# An antibody Fv against a bacterial SCP domain

The starting design is an antibody Fv that sits across a helix, a strand and the neighbouring loops of an SCP domain-containing protein from Eubacteriales.

Target: MAAGEKQMLDLVNQERIKAGLPAFKVDSRLVNLARQKSQDMYQNNYFSHTSPTYGSAYDMEKKAGISARVMGAENIAKSATVTRAHGLLMNSAGHRANILDSRHDTIGIGIVSTPGGVYVTQLFLGN

Starting design: VH: EVQLVQSGAEVKKPGSSVKVSCKASGGSFRNSEISWVRQAPGQGLEWMGGIAIIYDITNYAQKFQGRVTITADESTSTAYMELSSLRSEDTAVYYCARLSVDYGIPLWSWGQGTLVTVSS VL: NFMLTQPHSVSESPGKTVTISCTRSSGSIGSDLLYWYQQRPGSAPTTVIYRDNERPSGVPDRFSGSIDSSSNSASLTISGLKTEDEADYYCQSFDFSTLSDVFGGGTKLTVL

Co-folded model of the target and the binder:
Amino acid sequence: MAAGEKQMLDLVNQERIKAGLPAFKVDSRLVNLARQKSQDMYQNNYFSHTSPTYGSAYDMEKKAGISARVMGAENIAKSATVTRAHGLLMNSAGHRANILDSRHDTIGIGIVSTPGGVYVTQLFLGN
Amino acid sequence: EVQLVQSGAEVKKPGSSVKVSCKASGGSFRNSEISWVRQAPGQGLEWMGGIAIIYDITNYAQKFQGRVTITADESTSTAYMELSSLRSEDTAVYYCARLSVDYGIPLWSWGQGTLVTVSS
Amino acid sequence: NFMLTQPHSVSESPGKTVTISCTRSSGSIGSDLLYWYQQRPGSAPTTVIYRDNERPSGVPDRFSGSIDSSSNSASLTISGLKTEDEADYYCQSFDFSTLSDVFGGGTKLTVL
């Protein structure tokens, strides 16, 4: 796991522990999809939950053969740093809800570093 | 190429409000974070609050909570800071600063400043 | 929020080197990127260092930034001082827990 992805995972899990939730497990398939999404947003200059190429997070997960009781939840961010992105995610009601959802037990974080900052994707599952 | 142009100087009476505008050009306004920073005469820079436009998240320094409102209008690429219940100690130069993360260099670009004088 | 502490003033002669410190009170100086701004009298601040140690286009290479984890501080170093460097200098970082931009108190550089 890349240093920025590990940094963000630690921050996210600190929030979960503070909220009385178990730390997320990491799924390497979600990490690969999250990296793919972040690279797609950077390379194709867009910022949206819907990829022009890959569709939604749910579409990407289904195409990758992922099946879970709860799936398709996605957070995206871009900012100058991982820590700035994390702060913004935790202060957005929808993004915060995905991180603190008791139905979610598994995460994949994919970060693309650019000269201008970072593109972040977080994908969540509940098994 | 990234430019921020602020509204002109204002003279205000105590108890009134002021709304300063900050028009951005260059880069993507939507992908910007805008900070508002003021500087009283002979004093340092004091952060008032900011907005992360794409997320529609505002945050304020505790000192200004309840008196400051920060907004952005994507259609005009303009951010606003409104400070209410003005007092003489609010006399300062008010700056907007923009952090854009689309491309290039993630550095703050500063507006020219807006002098707000609060006098009776 | 954490605080960033700078010396109130520094002075040095033309041609010499000066270092302005910026010490973080709690949490690691490395938790987010560090910026340095120059402000001449009557003017808006301008960025001279971003990302701890990088210079925007047009900033001379005699300006440099560094991070010292052991003292939990950042430094702005200006070599080959010129009278035009006389200004106020501010460091700034970000507190992600409060979404606050935190500024140092500023340092007045006098070039004698």
């Amino acid at each position: 796991m890349a240093a920025g992805e590990k940094q963000m995972l630690d921050l996210v899990n600190q929030e979960r522990i503070k909220a009385g939730l178990p730390a997320f497990k990491v799924d390497s398939r979600l990490v690969n999809l999250a990296r793919q999404k972040s690279q797609d947003m950077y390379q194709n200059n867009y910022f949206s939950h819907t990829s022009p190429t890959y569709g939604s997070a749910y579409d990407m997960e289904k195409k990758a053969g992922i099946s879970a009781r709860v799936m398709g939840a996605e957070n995206i961010a871009k900012s100058a740093t991982v820590t700035r992105a994390h702060g913004l995610l935790m202060n957005s009601a929808g993004h915060r809800a995905n991180i603190l959802d008791s139905r979610h037990d598994t995460i994949g974080i994919g970060i693309v570093s650019t000269p201008g900052g970072v593109y972040v994707t977080q994908l969540f599952l509940g098994n | 190429e990234v430019q921020l142009v602020q509204s002109g100087a204002e003279v205000k009476k105590p108890g009134s409000s002021v709304k300063v505008s900050c028009k951005a050009s260059g880069g993507s306004f939507r992908n910007s974070e805008i900070s508002w920073v003021r500087q009283a005469p002979g004093q340092g820079l004091e952060w008032m609050g900011g907005i992360a436009i794409i997320y529609d998240i505002t945050n304020y320094a505790q000192k200004f909570q309840g008196r400051v409102t920060i907004t952005a209008d994507e259609s005009t690429s303009t951010a606003y800071m409104e400070l209410s219940s003005l007092r003489s100690e609010d006399t300062a130069v008010y700056y907007c600063a923009r952090l854009s993360v689309d491309y290039g260099i993630p550095l703050w670009s500063w507006g020219q400043g807006t002098l707000v004088t609060v006098s009776s | 929020n954490f605080m960033l502490t700078q010396p109130h003033s520094v002075s040095e002669s033309p041609g010499k080197t000066v270092t302005i410190s910026c010490t973080r009170s709690s949490g690691s100086i490395g938790s987010d990127l560090l910026y340095w701004y120059q402000q001449r009298p009557g003017s808006a601040p301008t960025t001279v260092i971003y990302r701890d140690n990088e210079r925007p286009s047009g900033v001379p290479d005699r300006f440099s930034g560094s991070i010292d984890s052991s003292s939990n501080s950042a430094s702005l170093t200006i070599s080959g001082l010129k009278t035009e460097d006389e200004a106020d200098y501010y460091c700034q970082s970000f507190d992600f827990s409060t979404l606050s931009d935190v500024f140092g108190g500023g340092t007045k550089l006098t070039v004698l």

Every structure and outcome here is a computational prediction, judged at the interface rather than measured. Numbering runs sequentially along each chain and follows no antibody scheme.

In the middle of the site, target R84 forms salt bridges with heavy E33 and light D101, while heavy L99 and light F94 lie against it. Heavy Y55 rests on target F47, A77 and L88. Light F96 and light L99 cover the helix, and CDR-L1 meets target T81 and T83. This design is our first template, and any design that improves on the template takes its place.

## The loops facing target T81 and P115

Is light L33V harmful or helpful to the complex? Helpful, the prediction says, and the replacement is carried forward. Leucine leans on target T81, and so does valine. The contacts alone do not explain the gain, though the shorter, branched side chain may fit more comfortably beside the threonine.

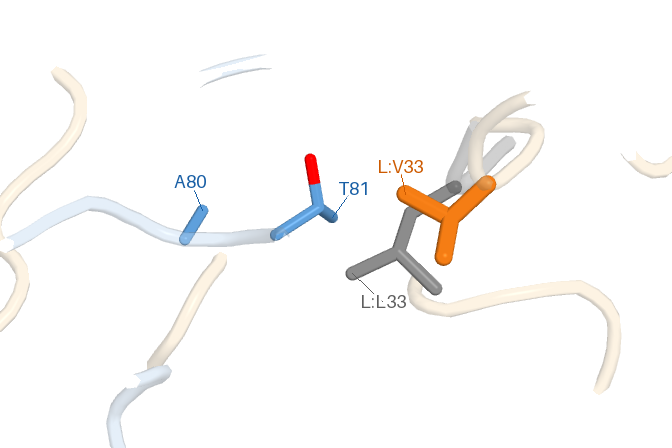
Light L33V is shown beside target A80 and T81, with the old side chain gray, the new one orange and the target's residues blue. Throughout, dashed lines are the polar contacts of just the one model drawn; the discussion ignores those that don't recur across predictions.

Can heavy G104T with light R51W be regarded as beneficial for engaging the target? No, the pair is predicted to be severely detrimental, and the template stays. In the template, light R51 hydrogen-bonds to the backbone of target P115, while heavy G104 only grazes target P115 and G116. The new design cannot be placed with confidence. A rigid tryptophan probably cannot reproduce arginine's long polar reach, but the two replacements cannot be judged separately.

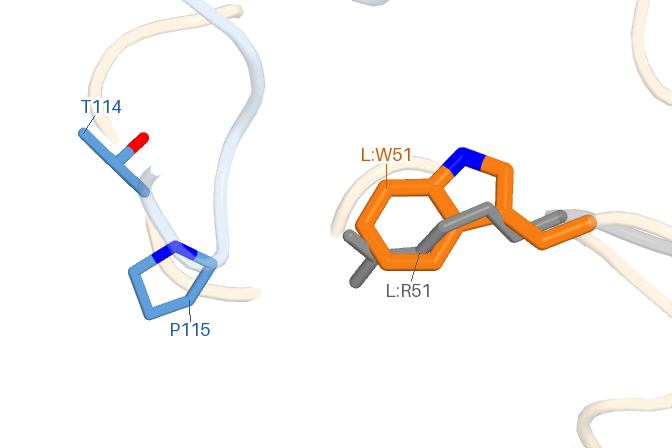
Light R51W is shown near target T114 and P115.

Do light D32L and light F94N make the antibody bind better? No, predicted binding is far worse, and neither is kept. Light D32 hydrogen-bonds to target T81 and T83, and light F94 lies against target R84. No reliable pose emerges for the new design, so we reason from chemistry: a leucine side chain cannot accept hydrogen bonds, and asparagine offers little nonpolar surface to the arginine. Either loss could matter.

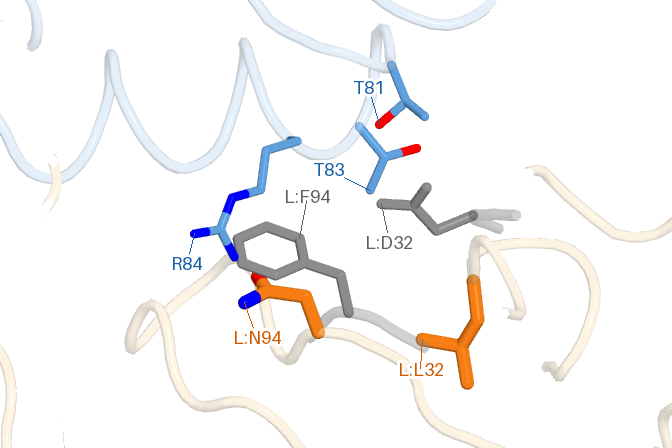
Light D32L and light F94N are shown with target T81, T83 and R84.

## CDR-L3 and the target helix

Are light F96N and light D101W harmful or helpful? Very harmful in the prediction, so the template is unchanged. The ring of light F96 covers target L11, T83 and H86, and light D101 pairs with the charge of target R84. With both replaced, the model finds no convincing arrangement. Shrinking the ring to an amide may uncover that patch, while tryptophan brings bulk where there was a complementary charge.

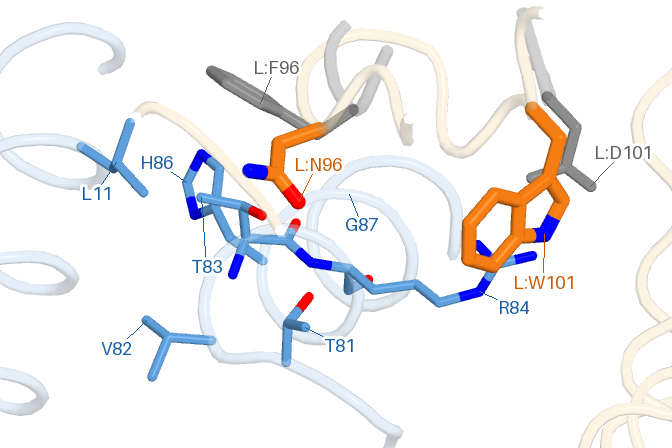
Light F96N and light D101W are laid onto the template's pose, near target L11, T83, R84 and H86.

Can heavy Y103F with light F94L be counted as beneficial? Yes, the computed interface improves, and both join the template. Leucine at light 94 keeps the contact with target R84, so an aromatic ring appears unnecessary there. Heavy Y103 only brushes target G116, and its successor has no persistent contact.

Elsewhere, heavy E33 reaches target L88, heavy V101 reaches target G116, and the backbone of heavy Y55 hydrogen-bonds to target S92, while heavy N31 loses its hydrogen bond to target K78. The gain may come from this resettling, and neither replacement can take the credit alone.

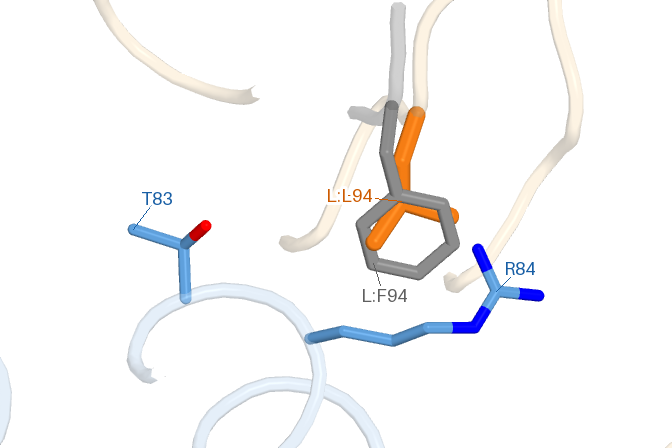
Light F94L is shown beside target T83 and R84.

Does the antibody bind better with light L99A and light D101S? No, it is expected to bind far worse, and we keep the template. Light L99 spans target G87, L88 and N91, and light D101 makes its salt bridge to target R84. The new design has no trustworthy pose. Alanine is probably too short to cover that stretch of helix, and serine has no charge to offer the arginine.

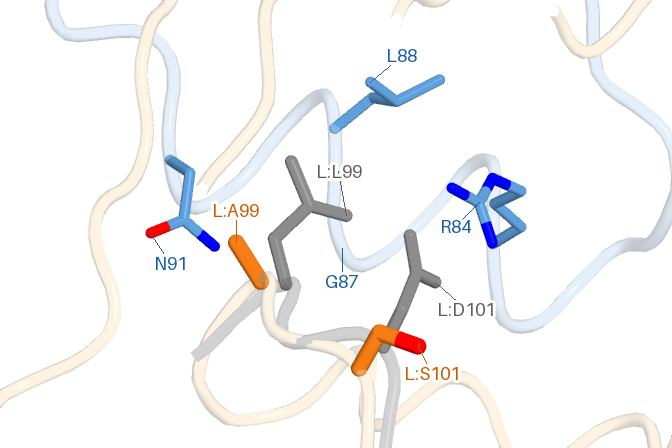
Light L99A and light D101S are laid onto the template's pose, with target R84, G87, L88 and N91.

Do light L94R and light F96I harm the complex or help it? They harm the modelled complex badly, and both are dropped. In the template, light L94 touches target R84 and light F96 lies over target L11, T83 and H86; where their replacements would sit is uncertain. An arginine beside target R84 plausibly brings repulsion, and isoleucine, although hydrophobic, lacks the broad face of a ring.

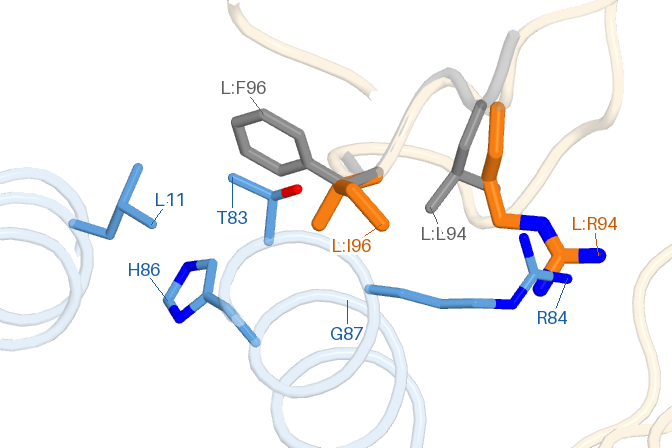
Light L94R and light F96I are laid onto the template's pose, near target L11, T83, R84 and H86.

## The rim of the site

Can light D32N with light R51H be regarded as beneficial? No, the prediction is strongly unfavorable, and the template stands. Light D32 hydrogen-bonds to target T81 and T83, and light R51 to the backbone of target P115. Both replacements look mild, yet no dependable pose results. Asparagine keeps aspartate's shape without its charge, and histidine is shorter than arginine and mostly neutral. This suggests that being polar is not enough at one or both positions.

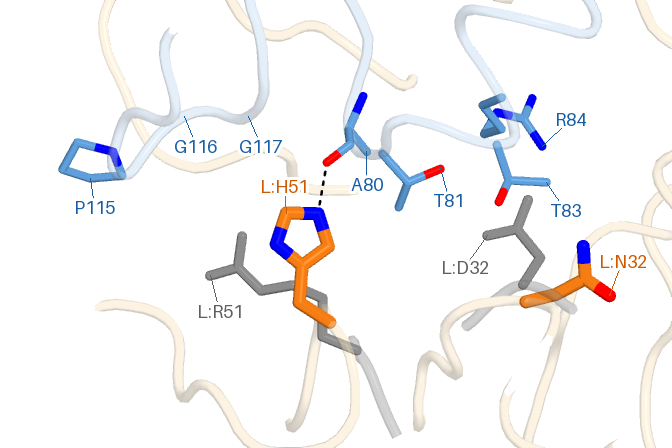
Light D32N and light R51H are shown with target T81, T83, P115 and G116.

Do light V33N and light T98L improve binding? No, predicted binding falls, and neither is carried forward. Asparagine still touches target T81, as valine does. Light T98 skims target N91, whereas leucine finds no lasting contact, and light D32 gains a hydrogen bond to the backbone of target R84. These contacts do not readily explain the decline. One possibility is that partly burying an amide at light 33 costs more than burying leucine or valine.

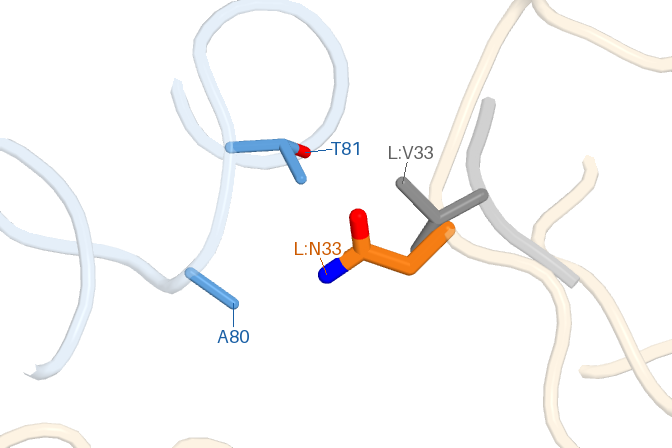
Light V33N is shown beside target A80 and T81.

Is heavy G104D with light F96Y harmful or helpful? Helpful, as computed, and this design becomes the template. Tyrosine keeps the ring's contacts with target L11, T83 and H86. Heavy G104 has by now a backbone-to-backbone hydrogen bond with target G116, whereas aspartate only grazes target P115 and G116.

Meanwhile, hydrogen bonds form from heavy N31 to target K78 and from heavy E33 to target S79, and heavy L99 takes over from heavy V101 against target A80. Heavy E33 leaves target L88, and heavy Y55 loses its bond to target S92. The trade seems favorable overall, though we cannot tell which replacement drives it.

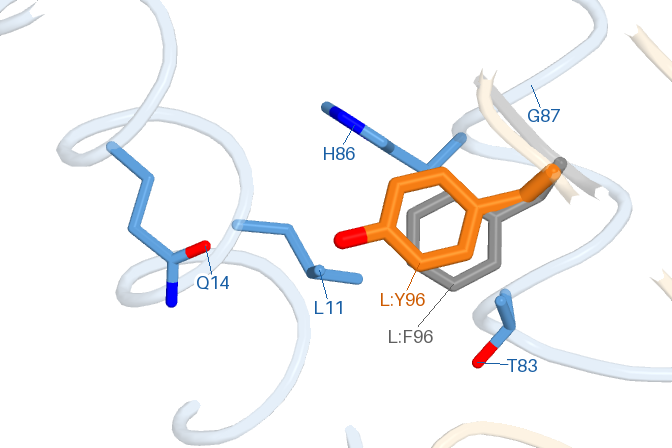
Light F96Y is shown with target L11, Q14, T83 and H86.

## The heavy-chain loops and the target strand

Can heavy V101D be considered beneficial? No, it is predicted to be highly detrimental, so valine stays. Valine lies against target K78. You might expect aspartate to pair with that lysine, but it holds no steady contact with the target.

Heavy N31 and heavy E33 lose their hydrogen bonds to target K78 and S79, and heavy E33 no longer nestles against target R84. New contacts from heavy F103 to target G117 and V118, and from the heavy Y55 backbone to target S92, do not compensate. The likely lesson is that this position uses the lysine's hydrocarbon stem, which an acid suits poorly.

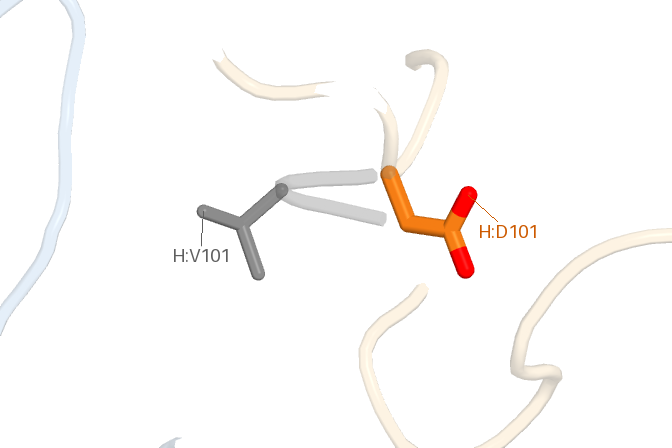
Heavy V101D is shown with the old binder laid onto the new pose and no target residue near enough to draw.

Does heavy T58I make the antibody bind better? No, predicted binding stays about the same, and the template keeps its threonine. Neither side chain engages the target consistently, which probably explains the indifference. Nearby, the backbone of light S97 gains a hydrogen bond to target N91, while heavy I57 loses touch with target S92.

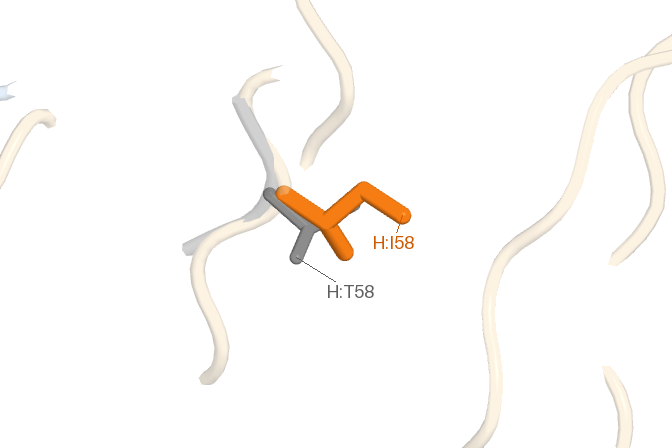
Heavy T58I is shown with no target residue close enough to draw.

Are heavy Y55E and light D32L harmful or helpful? Severely harmful, by prediction, and both are discarded. Heavy Y55 rests on target F47, A77 and L88 and hydrogen-bonds to the backbone of target K78. Light D32 bonds to target T81 and touches target T83. The new design cannot be positioned reliably. Glutamate would presumably put a charge on a hydrophobic patch while leucine removes a polar anchor, and their shares of the damage are unknown.

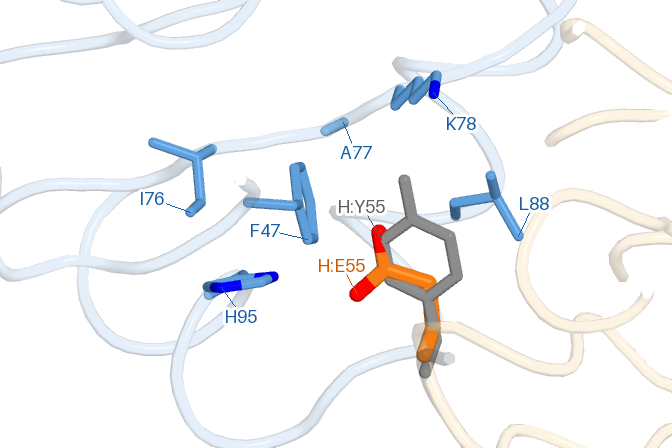
Heavy Y55E is shown among target F47, A77, K78 and L88.

## The light chain at either end of the helix

Can light S31D with light L99D be regarded as beneficial? No, modelled engagement is far poorer, and the template holds. Light S31 hydrogen-bonds through its backbone to target T83, and light L99 covers target G87, L88 and N91. The new design yields no credible pose. Aspartate could in principle keep a backbone bond, so the charge at light 99 is the likelier culprit, though it is not tested alone.

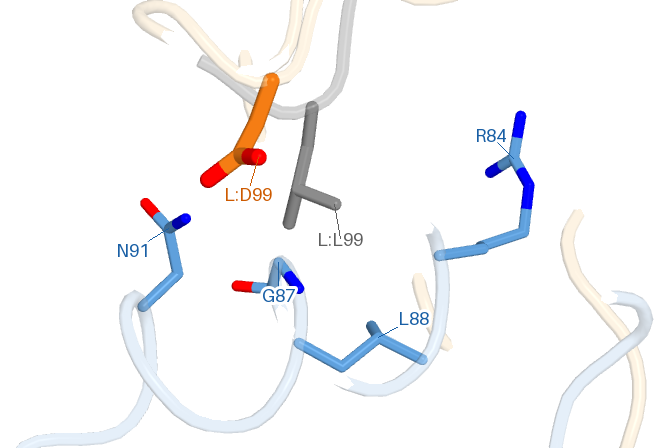
Light L99D is laid onto the template's pose, beside target R84, G87, L88 and N91.

## The whole interface

The best design carries light L33V, F94L and F96Y together with heavy Y103F and G104D. It is predicted to be far better than the starting design, and its interface is modelled with confidence.

Final design: VH: EVQLVQSGAEVKKPGSSVKVSCKASGGSFRNSEISWVRQAPGQGLEWMGGIAIIYDITNYAQKFQGRVTITADESTSTAYMELSSLRSEDTAVYYCARLSVDFDIPLWSWGQGTLVTVSS VL: NFMLTQPHSVSESPGKTVTISCTRSSGSIGSDVLYWYQQRPGSAPTTVIYRDNERPSGVPDRFSGSIDSSSNSASLTISGLKTEDEADYYCQSLDYSTLSDVFGGGTKLTVL

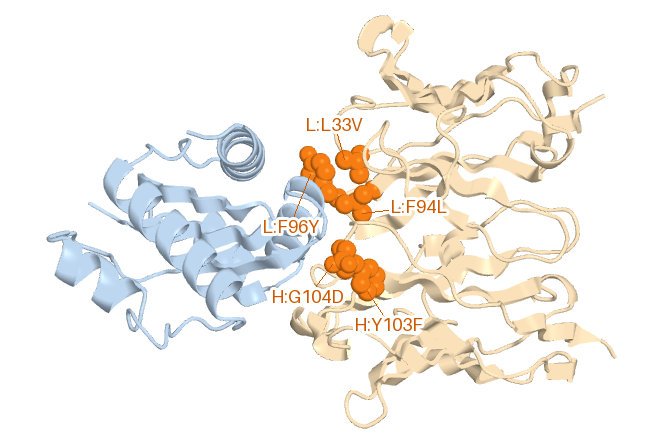
The whole final complex is shown with the target pale blue, the binder pale orange and the side chains that differ from the start as orange spheres.

So what does this target want from a binder? The predictions favor surrounding target R84 with acids at heavy 33 and light 101, and with nonpolar side chains at heavy 99, heavy 108 and light 94. On the flanks they favor aromatic rings at heavy 55 and light 96, leucine at light 99, and valine at light 33 and heavy 101. Aspartate at light 32 and arginine at light 51 supply hydrogen bonds at the rim.

They disfavor acids at the packing positions heavy 55, heavy 101 and light 99, a positive charge beside target R84, losing the ring at light 96, and removing the charges at light 32, 51 and 101. Among these preferences, only those at light 33 and heavy 101 rest on single replacements; the rest are inferred from paired replacements or from the modelled contacts.